Substitutions in a minibinder against a DUF4873 domain-containing protein

The target was a DUF4873 domain-containing protein from Mycobacteriales.

Target sequence: MSTPADDAHFHDDPHEESDYIGPATIIVRGTEIEVDVELRGYREPIDGIFRWIGRAQPNAELAEIVGDLQRMPAVIRTPHSSREGHVGDVDFWGRYRVIGKSTPPFKVATELADVEAAE

Starting minibinder sequence: SSYERYLSLKPQAILIGLAMKEKFPGLSAEEILKKARKQLIDEIEFALGIKEDQKKELFKILEEVVKANN

Predicted starting complex, target first:
Amino acid sequence: MSTPADDAHFHDDPHEESDYIGPATIIVRGTEIEVDVELRGYREPIDGIFRWIGRAQPNAELAEIVGDLQRMPAVIRTPHSSREGHVGDVDFWGRYRVIGKSTPPFKVATELADVEAAE
Amino acid sequence: SSYERYLSLKPQAILIGLAMKEKFPGLSAEEILKKARKQLIDEIEFALGIKEDQKKELFKILEEVVKANN
């Protein structure tokens, strides 16, 4: 049973379309670290807040600063934009988790696209 | 599609289980599974939109891989 009418374009589809794969700069504790990232976003239906999550590929400088911390404040900068978030929770493969709320550092549908998507 | 993302997670659950067994050969299956579950949870969160019954299937696959004798 799908629900096609609600905010369908805005962000109901972050799993397939609203991601970024490529270079980024993660700024953590004042240090700029160049690393490849993969980012995805979604809009939480309950509160309407857009959230984004991602992975920073294994990087020795990032590991030196973040270590085993669960969450460190960071700025995630891509060629599109820079946004505040957090980095931490290194995984089994040495990748760091990146998380953020509201505007992501990658392109998403706008409010005008939501109106048009009310098809 | 969310179904395609779910299908992609099946081989990842297998790889996680096998990699954890290889890295931690001295740990019990339960200890290995605890570590492997943490990694699979992260993969599921990153995939976004995975339903509860799909999550249960993925964890079942992981458990079978970790507990299999090789």

Every structure and outcome described here was a computed prediction, not a laboratory measurement.

With p.Phe24Tyr, the binder was predicted to grip the target about as well as the starting design did. Binder Phe24 sat in a loop and only grazed target Phe92, and tyrosine did the same. The added hydroxyl apparently found nothing useful to do at this edge of the interface. The starting design remained the incumbent, the best design so far and the parent of the next variant.

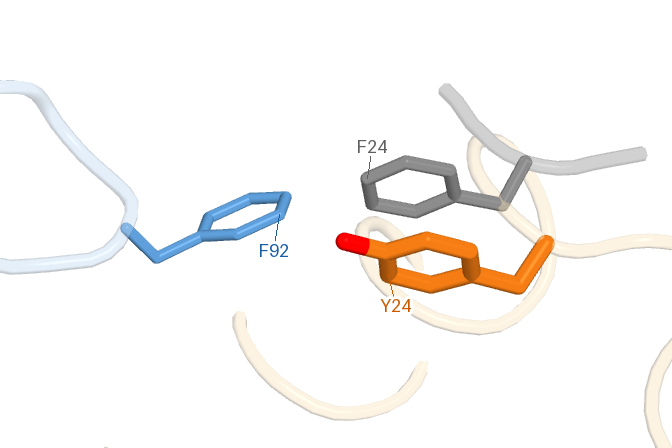
Binder p.Phe24Tyr beside target Phe92, with the old side chain in gray, the new one in orange and the target in blue. Dashes in these pictures mark polar contacts in a single prediction; only those that persist from model to model count as bonds in the text.

The substitution p.Ala47Trp was computed to be strongly unfavorable for binding. Ala47, on the binder's second helix, had made only glancing contact with target His15 and Arg40. With tryptophan there, the binder could not be placed reliably on the target. Light contact need not mean spare room, and the large ring system probably did not fit. Alanine stayed.

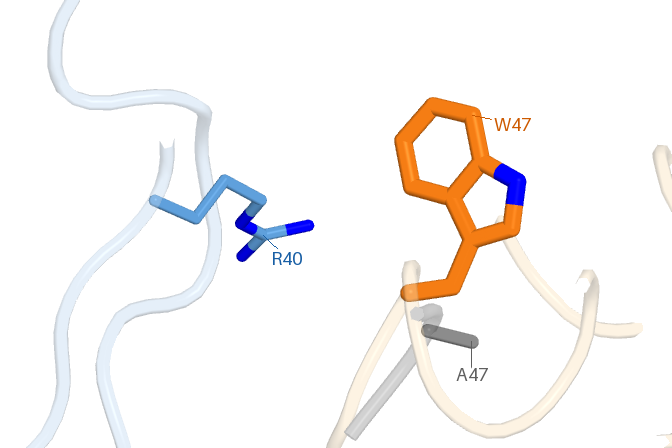
Binder p.Ala47Trp, shown with target Arg40.

With p.Asp42Ser in place, predicted binding rose. Asp42, on the binder's second helix, had formed a salt bridge with target Arg55 but also lay close to the negative charge of target Asp91. Serine hydrogen-bonded to Arg55 through both side chain and backbone, and binder Glu45 gained packing against target Ile53. The likely benefit was keeping hold of the arginine while shedding the repulsion. This variant became the incumbent.

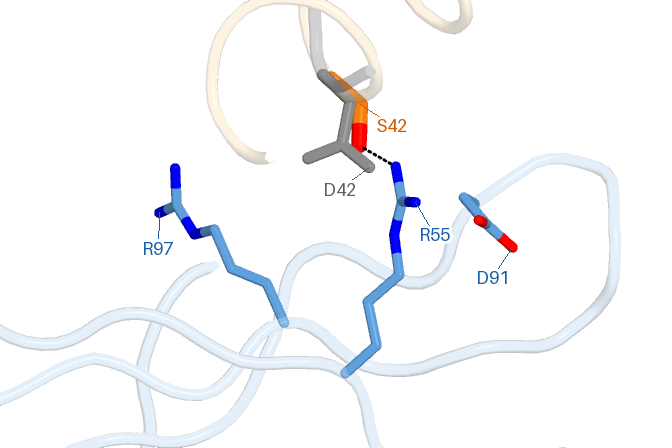
Binder p.Asp42Ser among target Arg55, Asp91 and Arg97.

The p.Leu48Gln variant was expected to bind the target less tightly than the incumbent. Leu48, in a binder loop, had rested against target Arg40 and Tyr42, whereas glutamine kept only the contact with Tyr42. A polar amide was presumably a poorer match than leucine for the hydrocarbon stretch of the arginine side chain. Leucine was retained.

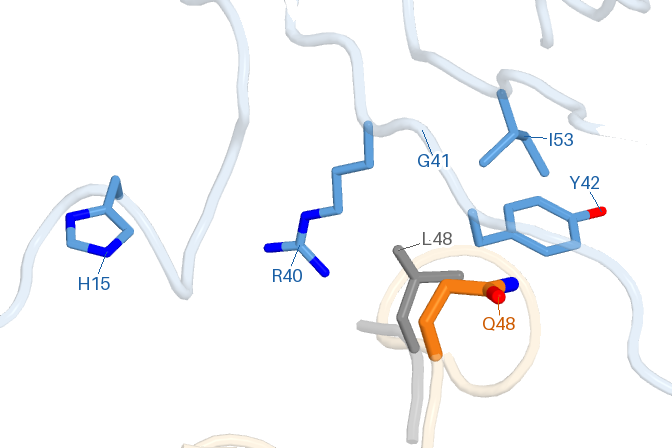
Binder p.Leu48Gln with target His15, Arg40, Gly41, Tyr42 and Ile53.

With p.Ser42Glu, the binder's modelled grip on the target was worse than the incumbent's. Glutamate made a salt bridge with target Arg97 but gave up serine's hydrogen bonds to target Arg55, and binder Glu45 no longer lay against target Ile53. Both acids had now fared worse than serine, suggesting that a small, neutral hydrogen-bonding group was worth more here than a charge pair. Serine stayed.

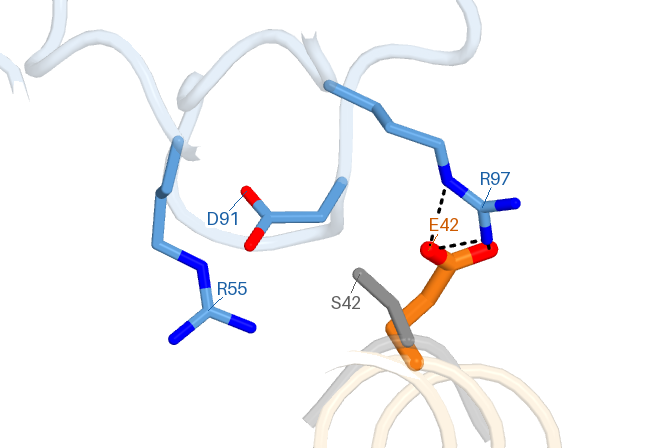
Binder p.Ser42Glu near target Arg55, Asp91 and Arg97.

The predicted effect of p.Glu43Gln on binding was highly unfavorable. Glu43, on the binder's second helix, had formed salt bridges with target Arg55 and Arg95, despite lying near target Asp91. The glutamine variant yielded no dependable bound arrangement and was dropped. Because glutamine has nearly the shape of glutamate without its charge, the result pointed to the charge as the important feature.

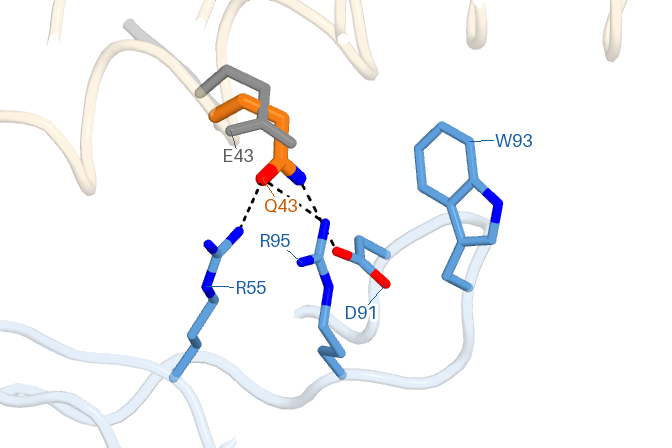
Binder p.Glu43Gln with target Arg55, Asp91, Trp93 and Arg95.

With p.Gln39Glu in place, computed binding fell sharply. Gln39, on the binder's second helix, had nestled against target Asp91 and Phe92, hydrogen-bonding to the former and to the backbone of the latter. Glutamate kept the packing and the bond to Phe92, but its negative charge now faced Asp91 with no hydrogen bond between them. Elsewhere, binder Ser42 lost its backbone bond to target Arg55, and binder Arg5 was no longer near the like charge of target Arg40. Turning a hydrogen bond into a repulsion was the likely cost, and glutamine was kept.

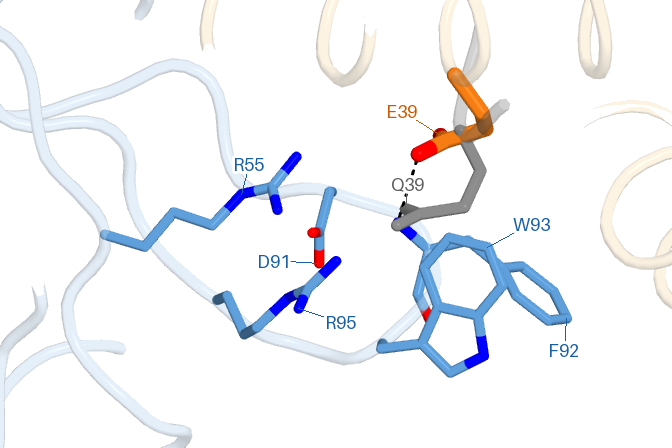
Binder p.Gln39Glu among target Arg55, Asp91, Phe92, Trp93 and Arg95.

The p.Phe46Met variant was predicted to bind far less tightly than the incumbent. Phe46, on the binder's second helix, had spread across the target's strands, touching Glu38, Arg40, Ile53, Gly54 and Arg55, and had made a backbone hydrogen bond to Arg40. Methionine kept that bond but lost the packing against Glu38 and Arg40, while binder Glu45 lost contact with target Ile53. A slender, flexible chain seemed unable to cover this surface as the flat ring did, so phenylalanine stayed.

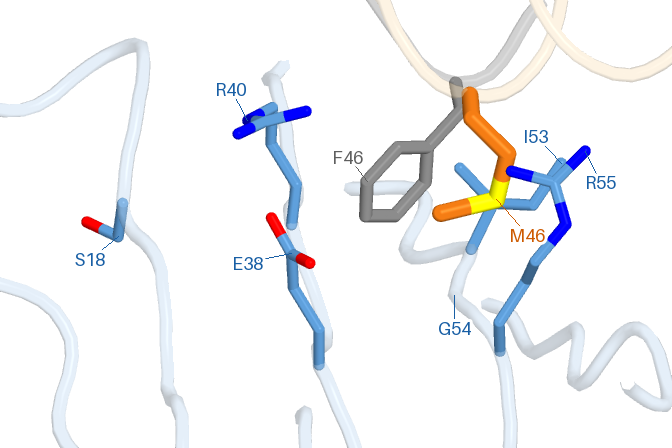
Binder p.Phe46Met with target Ser18, Glu38, Arg40, Ile53, Gly54 and Arg55.

With p.Glu43Leu, the binder was expected to grip the target much worse. No trustworthy complex emerged, so there were no new contacts to inspect. Leucine could not replace the salt bridges from binder Glu43 to target Arg55 and Arg95, and hydrophobic bulk was apparently no compensation in such a charged spot. The incumbent was unchanged.

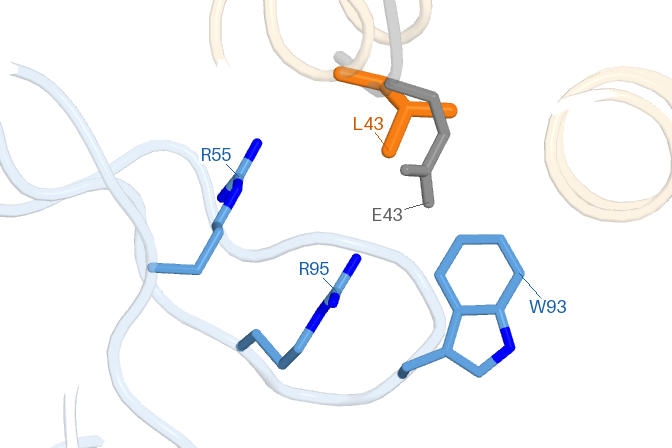
Binder p.Glu43Leu beside target Arg55, Trp93 and Arg95.

The modelled effect of p.Glu43Lys was very unfavorable for binding. This charge reversal also left the binder's position on the target uncertain. In the incumbent's arrangement, lysine would have brought a positive group toward target Arg55 and Arg95, plausibly replacing attraction with repulsion. The substitution was not carried forward.

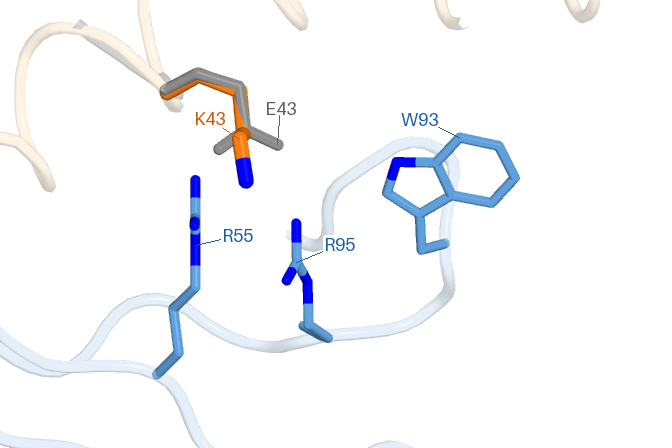
The binder's p.Glu43Lys variant laid onto the earlier design's pose, with target Arg55, Trp93 and Arg95.

With p.Glu43Asp in place, predicted binding rose above the incumbent's. Like glutamate, aspartate formed salt bridges with target Arg55 and Arg95 and lay close to target Asp91. The contacts therefore did not explain the gain, although a shorter side chain may have held the same charge in place with less flexibility to lose. This variant, carrying binder Ser42 and Asp43, became the incumbent.

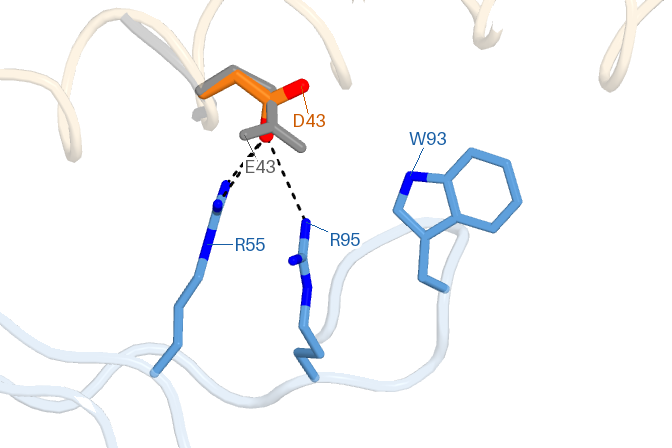
Binder p.Glu43Asp beside target Arg55, Trp93 and Arg95.

The p.Asp43Ser variant was computed to bind much less tightly than the incumbent. Serine offered a hydrogen bond to target Arg55 in place of the salt bridges with Arg55 and Arg95, and neighboring binder Ser42 lost its own hydrogen bonds to Arg55. The exchange that had helped at binder position 42 thus hurt one residue along, probably because this position needed a negative charge between the arginines. Aspartate was kept.

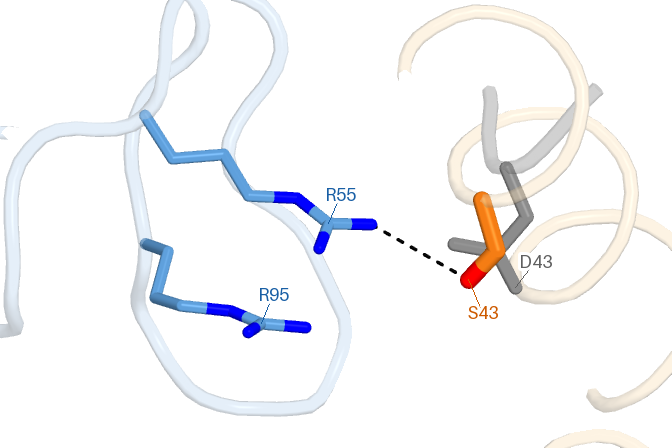
Binder p.Asp43Ser with target Arg55 and Arg95.

With p.Phe46Ala, the binder's predicted grip was far weaker. No bound arrangement could be assigned with confidence. Cutting the side chain back to a methyl group removed the ring that had covered target Ile53, Gly54 and their neighbors, and the result suggested that this packing anchored the interface. The variant was set aside.

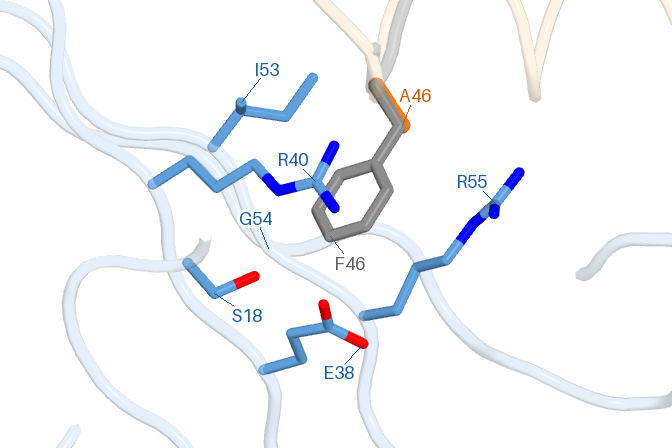
The binder's p.Phe46Ala variant laid onto the earlier design's pose, with target Ser18, Glu38, Arg40, Ile53, Gly54 and Arg55.

The substitution p.Phe46Glu was modelled as strongly unfavorable for binding. Glutamate formed salt bridges with target Arg55 and Arg97 but lacked the ring's packing against target Glu38 and Arg40. Other contacts shifted too: binder Arg5, Ser42 and Leu48 gained contacts with target Arg40, Arg97 and Gly41, respectively. Meanwhile, target Arg55 lost its salt bridge with binder Asp43 and the backbone bond from binder Ser42, and binder Glu45 came away from target Ile53. The new acid may have competed for an arginine that was already well paired, while covering less surface. Phenylalanine was retained.

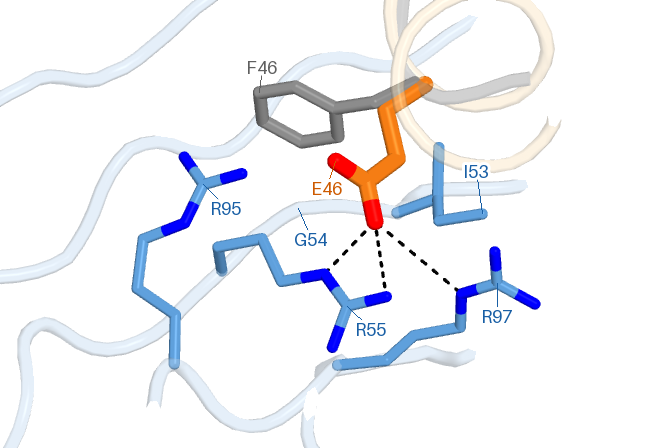
Binder p.Phe46Glu with target Ile53, Gly54, Arg55, Arg95 and Arg97, the old binder laid onto the new pose.

With p.Phe46Tyr in place, expected binding fell, though less steeply than with the earlier replacements at this position. Tyrosine preserved phenylalanine's contacts and added a hydrogen bond to target Glu38, so the contacts alone did not account for the decline. Possibly the new bond did not repay the cost of stripping water from the hydroxyl and the acid. The incumbent stood.

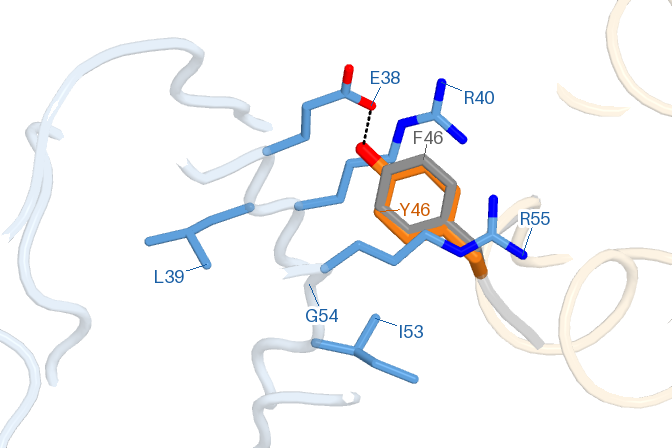
Binder p.Phe46Tyr with target Glu38, Leu39, Arg40, Ile53, Gly54 and Arg55, the old binder laid onto the new pose.

The p.Phe46Leu variant was predicted to bind far more loosely than the incumbent. Leucine kept the backbone hydrogen bond to target Arg40, but its packing shrank to target Gly54 alone. Binder Ser42 lost its backbone bond to target Arg55, and binder Glu45 its contact with target Ile53. Hydrophobicity without the reach and flat face of a ring appeared insufficient, and the variant was dropped.

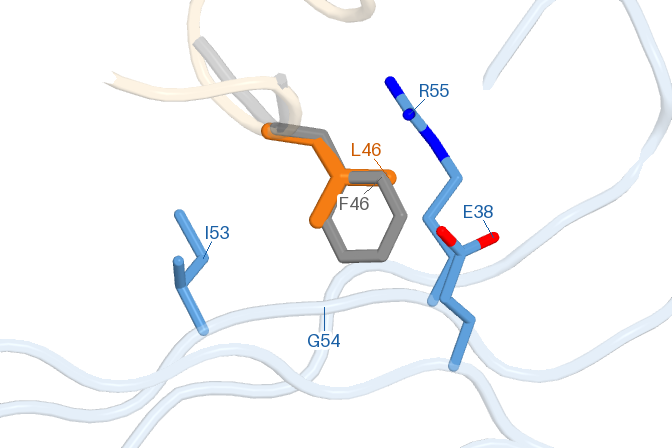
Binder p.Phe46Leu with target Glu38, Ile53, Gly54 and Arg55, the old binder laid onto the new pose.

With p.Gln39Arg, the binder was computed to grip the target much worse. Binder Gln39 had fitted against target Asp91 and Phe92, whereas the arginine variant settled into no convincing complex. Arginine could in principle have paired with Asp91, but it may have been too long for the site or repelled by target Arg55 and Arg95. Neither charge had served as well as the neutral amide, which stayed.

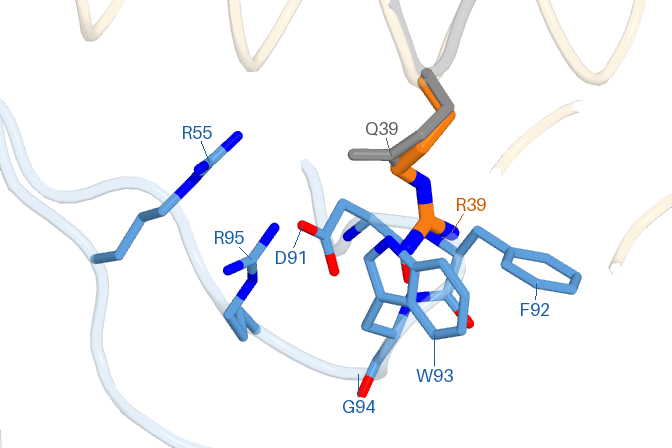
The binder's p.Gln39Arg variant laid onto the earlier design's pose, with target Arg55, Asp91, Phe92, Trp93, Gly94 and Arg95.

The expected effect of p.Ala47Val on binding was highly unfavorable. Both alanine and valine merely brushed target Arg40, leaving the large drop unexplained by contacts. Taken with the tryptophan result, it suggested little tolerance for extra bulk at this binder position, and valine's branched side chain may also have suited the helix less well. Alanine was kept.

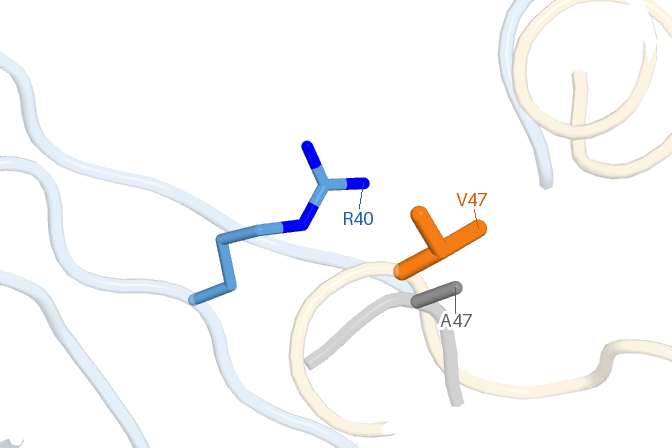
Binder p.Ala47Val, shown with target Arg40.

The best design overall carried p.Asp42Ser and p.Glu43Asp. It was predicted to bind far better than the starting design, and its interface was modelled with confidence.

Final sequence: SSYERYLSLKPQAILIGLAMKEKFPGLSAEEILKKARKQLISDIEFALGIKEDQKKELFKILEEVVKANN

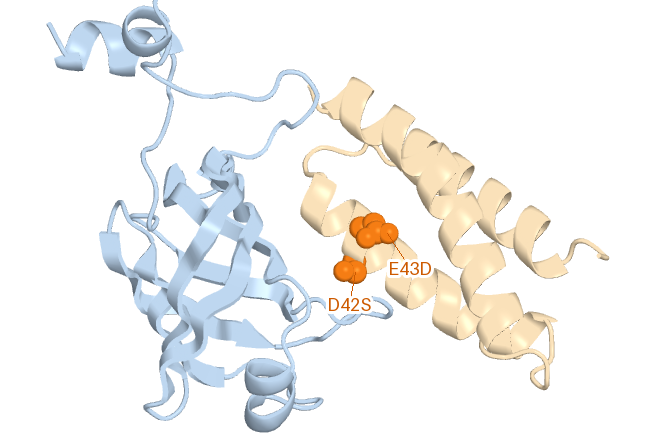
The whole final complex, with the target in pale blue, the binder in pale orange and the side chains from p.Asp42Ser and p.Glu43Asp as orange spheres.

The predictions favored a binder whose second helix combined aromatic packing with carefully placed polar groups. Binder position 46 did best with phenylalanine lying across the target's strands around Ile53 and Gly54. Position 43 needed an acid to pair with target Arg55 and Arg95, with aspartate preferred over glutamate. Position 42 favored a small, neutral serine bonded to target Arg55, and position 39 a glutamine bonded to target Asp91 and the backbone of target Phe92. Alanine was preferred at binder position 47, and leucine at 48 against target Arg40 and Tyr42.

Other contacts in the final model were never tested by substitution. Binder Glu45 paired with target Arg97 and touched target Ile53. On the first helix, binder Leu15, Ala19, Met20 and Lys23 together covered target Phe92 and Trp93, and binder Arg5 formed a salt bridge with target Glu17, which also lay near the like charge of binder Glu4.

Among the binder variants tried, the predictions disfavored either charge at position 39, an acid at 42, loss of the acid at 43, any replacement of phenylalanine at 46, added bulk at 47 and a polar amide at 48. Although the target site was rich in arginine, a new salt bridge did not improve predicted binding when it came at the expense of existing packing or hydrogen bonds.